The target is a DUF2513 domain-containing protein from the bacterium Parasutterella, and the chain modelled here may be only one domain of it. The binder is a nanobody of 116 residues. The structures and the binding effects described below are all computed, and however plausible they look, nothing here has been measured.

Target sequence: MKMDWKIIRGLLEKFEDESISDYLSTVGALPDSVQLENFDTRENLKSEAKAQEKLIFGHLLLCLDGEFVEGLQIKTGTNFDYSYGLCSPRLTLRGHELLEKLKNRTVWEKVKSGAASLGVPLTVETISAIATKVINDL

The site combines a greasy pocket with a charged rim. Helix residues I7, G10, L11, Y23 and I56 of the target form the pocket, with K14 at its edge. Beside it runs a loop from V27 to S33, which includes P31 and the acidic D32. Further along are E37, N44, L45, E48 and A49, a mix of polar, acidic and greasy groups.

Starting binder sequence: QVQLQESGGGLVQAGGSLRLSCAASGNISGIDLMGWYRQAPGKEREFVAGIDDIRTFYADSVKGRFTISRDNAKNTVYLQMNSLKPEDTAVYYCAAWFDSEKRQYWGQGTQVTVSS

This is the structural model for those sequences.
Amino acid sequence: MKMDWKIIRGLLEKFEDESISDYLSTVGALPDSVQLENFDTRENLKSEAKAQEKLIFGHLLLCLDGEFVEGLQIKTGTNFDYSYGLCSPRLTLRGHELLEKLKNRTVWEKVKSGAASLGVPLTVETISAIATKVINDL
Amino acid sequence: QVQLQESGGGLVQAGGSLRLSCAASGNISGIDLMGWYRQAPGKEREFVAGIDDIRTFYADSVKGRFTISRDNAKNTVYLQMNSLKPEDTAVYYCAAWFDSEKRQYWGQGTQVTVSS
């Protein structure tokens, strides 16, 4: 699984605005609007929905590993069968700090170009270091 | 209560690209999914691509060629269409879905014509 910083940002935003519980209740299901499609389209979209569920929970595990969020437990079953529990889900201080760097379009674009220019990958550490320099140079 | 305005359609040669836009206005809070459908002459309207806050969905026929994206600040959804084929010729409709209301809103459509 490749890390997608847009997914990380979207998930952190849902912890921040307290909508993560409602969002996770729908992950893995087809939206109602697509359940009315023909059989072949529905089967294609079920496969897409399962792939998206795997990406979402994979990124939530990364958020937990990085200590960006609290109040979430995830159990991974056979064949990426996920179960989860929420108890007062919230961003940590680290989570808020990361989200602020990801949300600021000017800072984020300069972080991406700075990392590319330096030939370094985007990690929590490089994002933080480059973002600090970008903010100080403003 | 919700208005959807498409733009960006037109005539393009096979292998070319177009970018469709759909701006949402009005009472837009509570939109769960936005996306694109298309209808070719004599055919049923079919799903093309959809996007929620995080997830993207694509029909098999466009996967790898079309990319859906969203600009939340502008309440606008985009469909980047690359490697266009004559069979992509259709009227493309923007749609917005409110799951809590089980209601779908539609734009008026924009014509995309791909010549060989």

In the starting design, CDR2 does much of the work. The binder's I54 fills the pocket, D53 forms a salt bridge with target K14, R55 lies along Q52 and I56, and F57 sits against P31, E48 and A49. In CDR3, W97 covers target D32 and S33, and K102 forms a salt bridge with that same D32, while the binder's D99 places a second negative charge near it. From the framework, K63 pairs with target E48.

The first design combines R55L in CDR2 with D99E in CDR3. R55 touches target Q52 and I56, and D99 sits near the like-charged D32. On this prediction, the two changes together would make binding no different, so the starting design remains the best so far. L55 still reaches Q52 and I56 and adds I7 and L55 of the target, while E99 moves against T26. The whole pose shifts, and the binder's L33 and D60 lose contacts as others form, so gains and losses may roughly cancel.

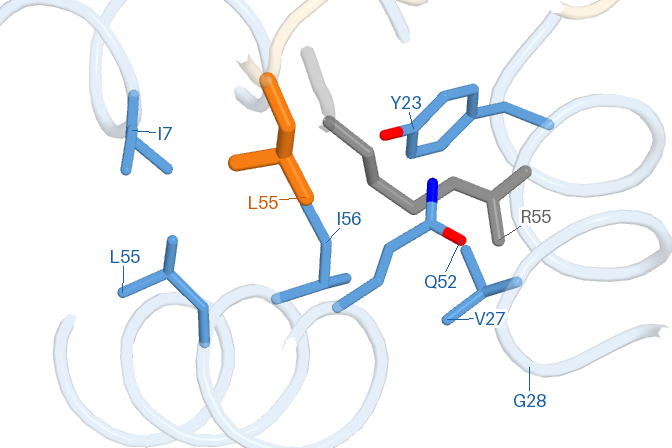
R55L in the binder, with the old side chain in gray, the new one in orange and target residues I7, Y23, V27, G28, Q52, L55 and I56 in blue. These views use one predicted model apiece and draw its polar contacts as dashes; the description keeps to bonds found in a majority of the models.

The next design changes one CDR3 residue, Q104R. Q104 has only slight contact with target S33. The Q104R form of the binder is predicted to grip the target more tightly, and it becomes the best design so far. R104 lies against L36 and forms a salt bridge with E37. The likely reason is charge: a neutral side chain gives way to a positive one beside an acidic residue.

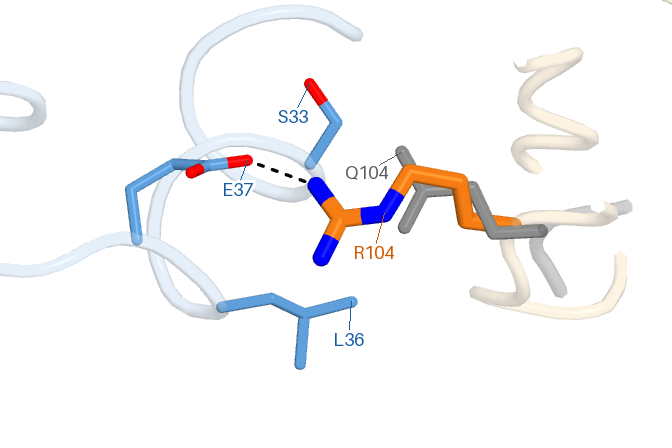
Q104R, with the old binder laid onto the new pose, near target residues S33, L36 and E37.

R55F and K102Y come next, together. R55 rests on target Q52 and I56, and K102 holds its salt bridge with D32. Introducing this pair into the binder is predicted to lower its affinity for the target by a wide margin, and the Q104R design stays the best so far. The model can't place this variant reliably, so there are no new contacts to describe. Both changes remove a positive charge, and K102Y gives up a salt bridge, which may contribute, but the two effects can't be separated.

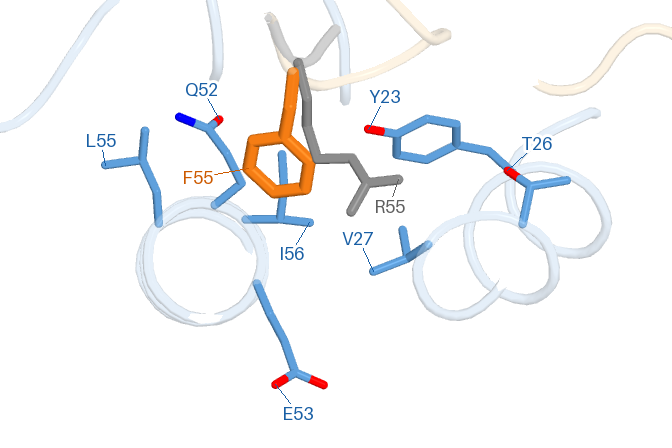
R55F, with the variant laid onto the earlier design's pose, near target residues Y23, T26, V27, Q52, E53, L55 and I56.

Y58R is a single change in CDR2. Y58 sits at the edge of the interface, in only light contact with target N44 and E48. If the binder undergoes Y58R, its complex with the target is expected to form about as readily, so the best design so far is unchanged. R58 grazes N44, L45 and E48, and no salt bridge appears. The side chain probably has too little contact here for the swap to matter.

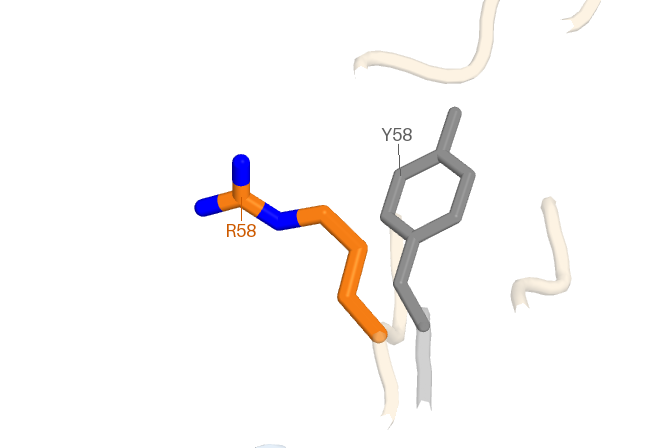
Y58R, where no target residue is close enough to the side chain to be drawn.

The next design pairs I54E with Y58L. I54 is the residue in the pocket, touching I7, G10, L11, K14, Y23 and I56 of the target, while Y58 has its light contacts at the edge. On this prediction, the pair would make binding far weaker, and the best design so far stands. No reliable pose comes with it. The pair was never split, but a charged glutamate is a poor match for a mostly greasy pocket, and that is the likelier source of the loss.

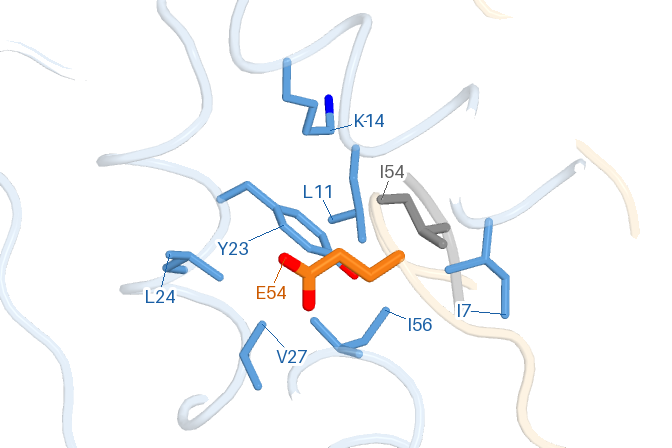
I54E, with the variant laid onto the earlier design's pose, near target residues I7, L11, K14, Y23, L24, V27 and I56.

L33F in CDR1 and W97L in CDR3 are then made together. In the current best design, L33 lightly touches target S33, and W97 covers D32 and S33. The double variant is predicted to grip the target less tightly, so it is not carried forward. Its pose is uncertain too. Leucine is smaller than tryptophan and has no ring, so lost cover over the loop is a possible cause, though L33F could also contribute.

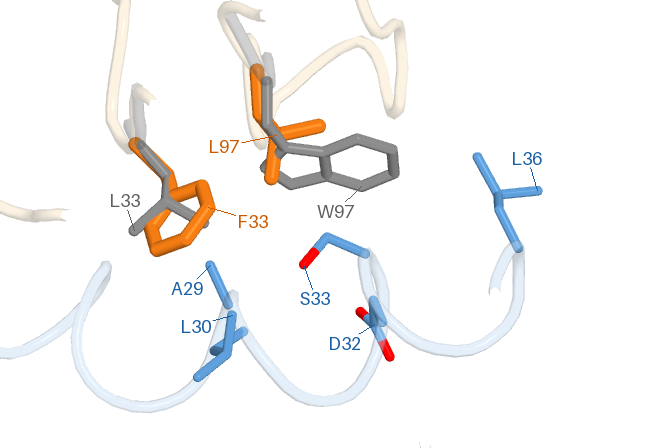
W97L and L33F, with the variant laid onto the earlier design's pose, near target residues A29, L30, D32, S33 and L36.

F57M and Y58N follow, both in CDR2. F57 lies against target E48 and A49, and Y58 again has only slight contact with N44 and E48. Introducing both into the binder is predicted to lower its affinity for the target greatly, and the best design so far holds its place. The model gives no trustworthy pose. Methionine is greasy but lacks the flat ring of phenylalanine, which may matter, although Y58N can't be excluded.

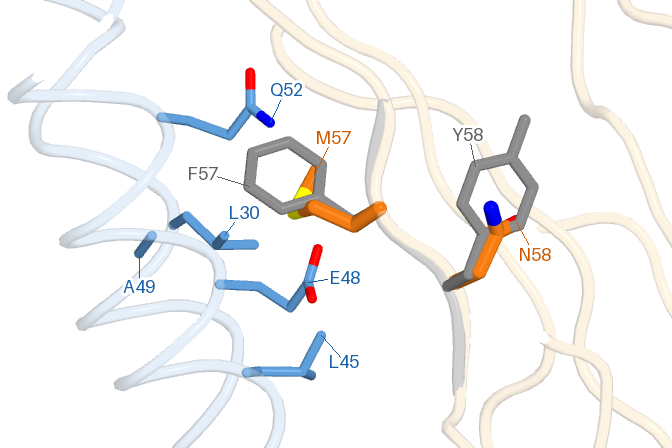
F57M and Y58N, with the variant laid onto the earlier design's pose, near target residues L30, L45, E48, A49 and Q52.

The next design makes two CDR3 changes, W97F and D99R. W97 covers target D32 and S33, and D99 sets its negative charge close to D32. If the binder undergoes both, its complex with the target is expected to form more readily, and this becomes the best design so far. F97 keeps the contacts of W97, and R99 forms a salt bridge with D32. Replacing repulsion with attraction is a natural explanation, but the two changes were not tested apart.

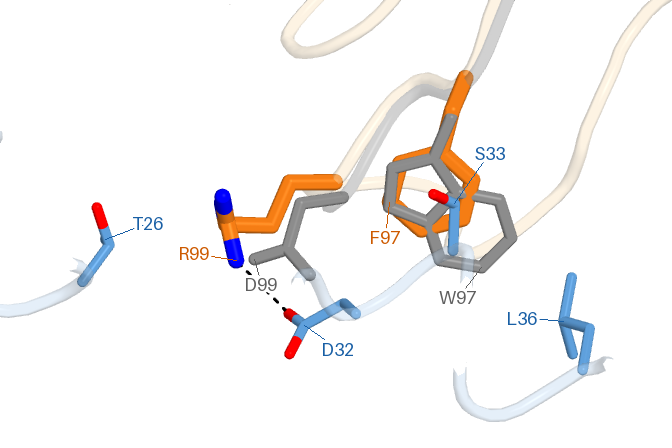
W97F and D99R, with the old binder laid onto the new pose, near target residues T26, D32, S33 and L36.

D52E lengthens an acidic side chain in CDR2. D52 hydrogen-bonds to target Y23. On this prediction, D52E would make binding stronger, and it is carried forward. The contacts don't readily explain why. E52 loses Y23 and only brushes P31, and R55 gives up a hydrogen bond to the backbone of T26. In return, F57 reaches L45, and the backbone of Y58 hydrogen-bonds to N44 and E48.

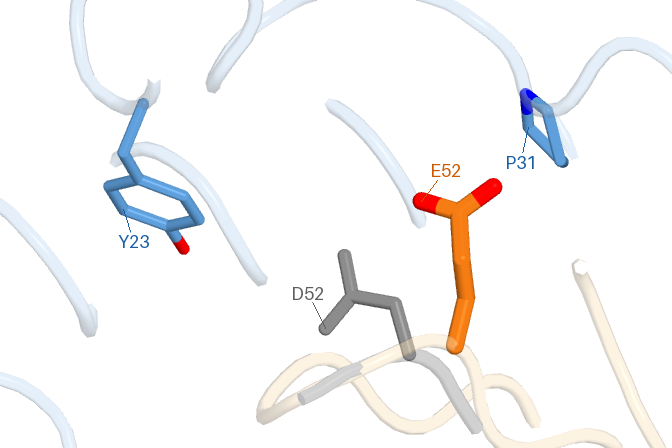
D52E, near target residues Y23 and P31.

D53E makes the same kind of swap one position along. D53 forms the salt bridge with target K14. The D53E form of the binder is predicted to grip the target more tightly, and it becomes the best design so far. E53 keeps the salt bridge, despite lying near the like-charged E13. I54 also touches I7 again, and R104 gains a hydrogen bond to the backbone of L36. The longer side chain may simply let the loop settle better while its charge stays paired.

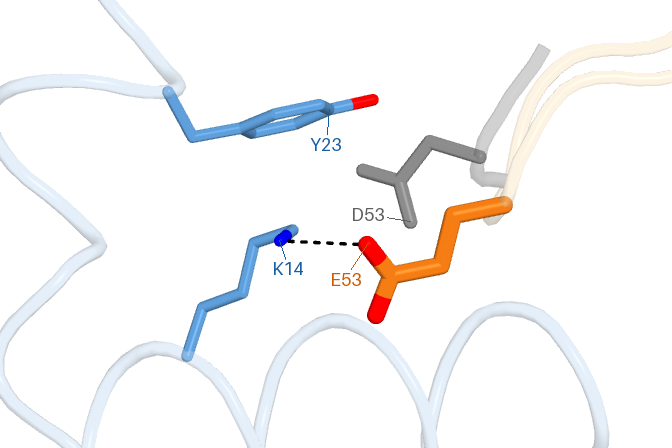
D53E, near target residues K14 and Y23.

L33M is a single change in CDR1, where L33 touches target P31. Introducing L33M into the binder is predicted to keep its affinity for the target about the same, so the best design so far does not change. M33 rests on P31 just as L33 does, as might be expected when one greasy side chain replaces another of similar size.

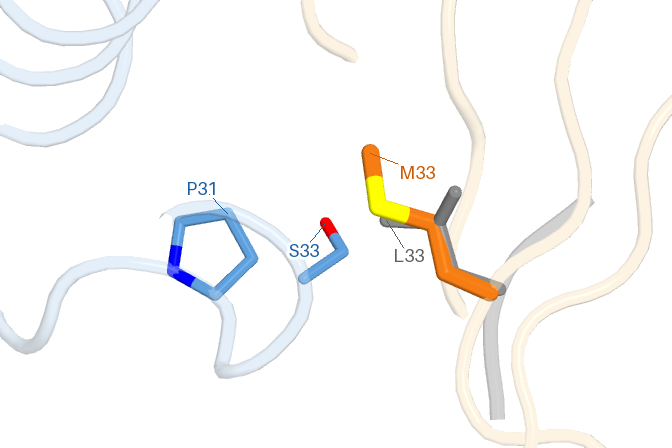
L33M, near target residues P31 and S33.

F97L and K102T come together in CDR3. F97 covers target D32, S33 and L36, and K102 now lies against Q35. If the binder undergoes both, its complex with the target is expected to form far less readily, and the best design so far is kept. L97 holds only S33, T102 has slight contact with S33 and L36, and the neighboring R99 loses its salt bridge with D32. The smaller, ringless leucine probably covers the loop less well, though K102T may share the blame.

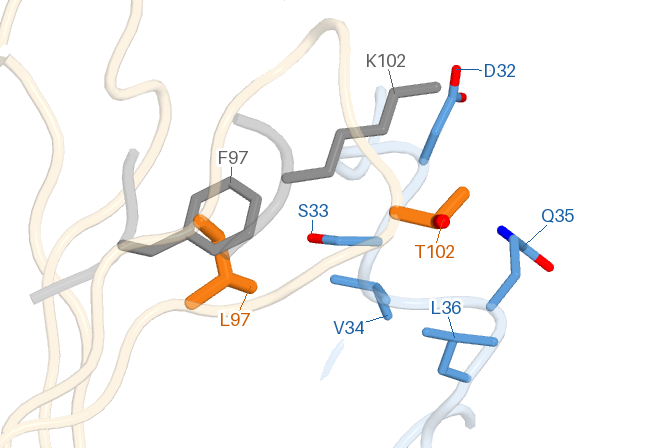
F97L and K102T, near target residues D32, S33, V34, Q35 and L36.

F57Y adds a single hydroxyl group in CDR2. F57 sits among P31, L45, E48 and A49 of the target. On this prediction, F57Y would make binding far weaker, and the best design so far stays. The pose can't be trusted, so the new contacts are unknown. The ring is retained, so the added size or polarity of the hydroxyl is the likely problem in this snug, partly greasy spot.

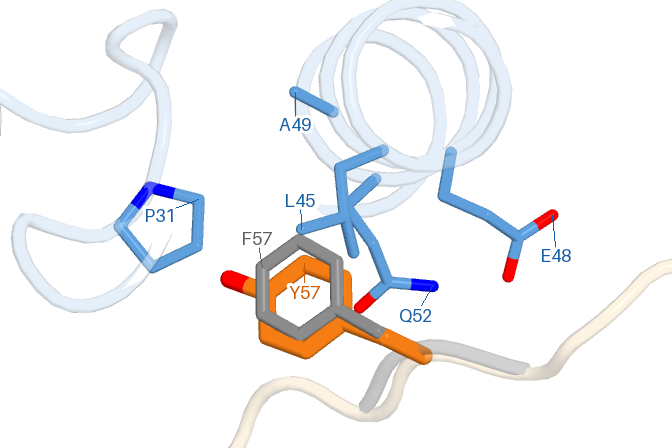
F57Y, with the variant laid onto the earlier design's pose, near target residues P31, L45, E48, A49 and Q52.

L33F now appears alone, with L33 again touching target P31. The L33F form of the binder is predicted to grip the target just as tightly, so it is not carried forward. F33 still meets P31, and this spot seems to accept greasy side chains of different shapes. The result also makes W97L the likelier culprit in the earlier pair, although the background has changed since then.

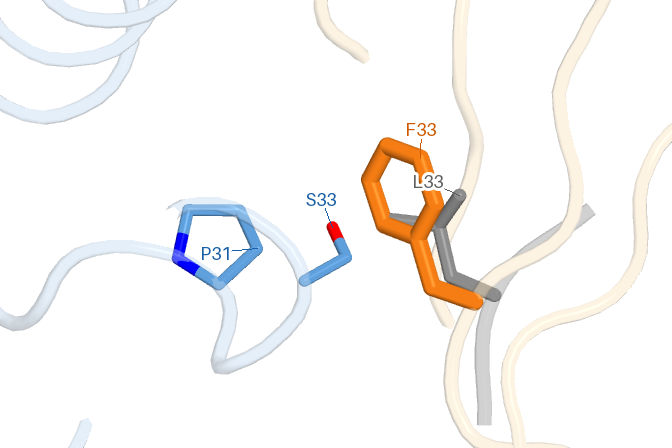
L33F, near target residues P31 and S33.

The last design joins D32S in CDR1 with F98L in CDR3. Neither D32 nor F98 of the binder has a steady contact with the target. Introducing both into the binder is predicted to raise its affinity for the target, and the pair is kept. S32 hydrogen-bonds to the target's own D32, while L98 still touches nothing steadily and L33 loses P31. Removing a negative charge near an acidic residue may help, but F98L was never tested alone.

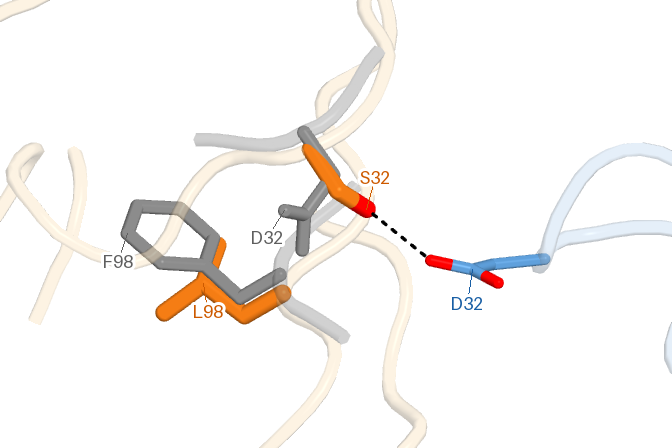
D32S and F98L, near target residue D32.

This last design is the best overall, and it is predicted to bind far better than the starting one. It carries D32S, D52E, D53E, W97F, F98L, D99R and Q104R, and the model is confident of its interface.

Final binder sequence: QVQLQESGGGLVQAGGSLRLSCAASGNISGISLMGWYRQAPGKEREFVAGIEEIRTFYADSVKGRFTISRDNAKNTVYLQMNSLKPEDTAVYYCAAFLRSEKRRYWGQGTQVTVSS

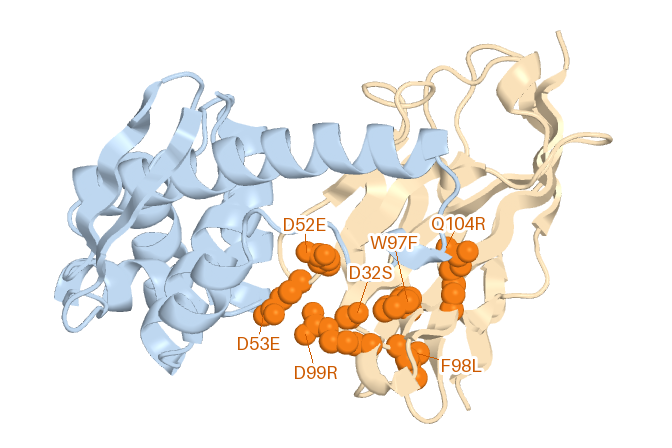
The whole final complex, with the target in pale blue, the binder in pale orange and the side chains that differ from the start as orange spheres.

What this target wants, as far as the predictions go, is a greasy core in CDR2 ringed by well-matched charges. Position 54 favors isoleucine in the pocket, and a charge there is best avoided, though that evidence comes from a paired change. Position 57 favors phenylalanine: tyrosine alone is costly, and methionine fails in a pair. Position 97 favors a large aromatic side chain, since both designs with leucine there lose ground, each alongside another change. Around this core, the predictions favor arginine at 104 to meet E37, arginine at 99 to meet D32, and glutamate at 53 to meet K14. Glutamate at 52 also helps, for reasons the contacts leave open, and so does serine at 32, if F98L is not the cause. Positions 33 and 58 look tolerant: leucine, methionine and phenylalanine do equally well at 33, and arginine matches tyrosine at 58. At 55, the long arginine lies along Q52 and hydrogen-bonds to the loop backbone; leucine is tolerated in one pair, while phenylalanine appears only in a failed one. Above all, the predictions advise against placing negative charge beside the target's D32 and against trimming the aromatic side chains that cover its surface.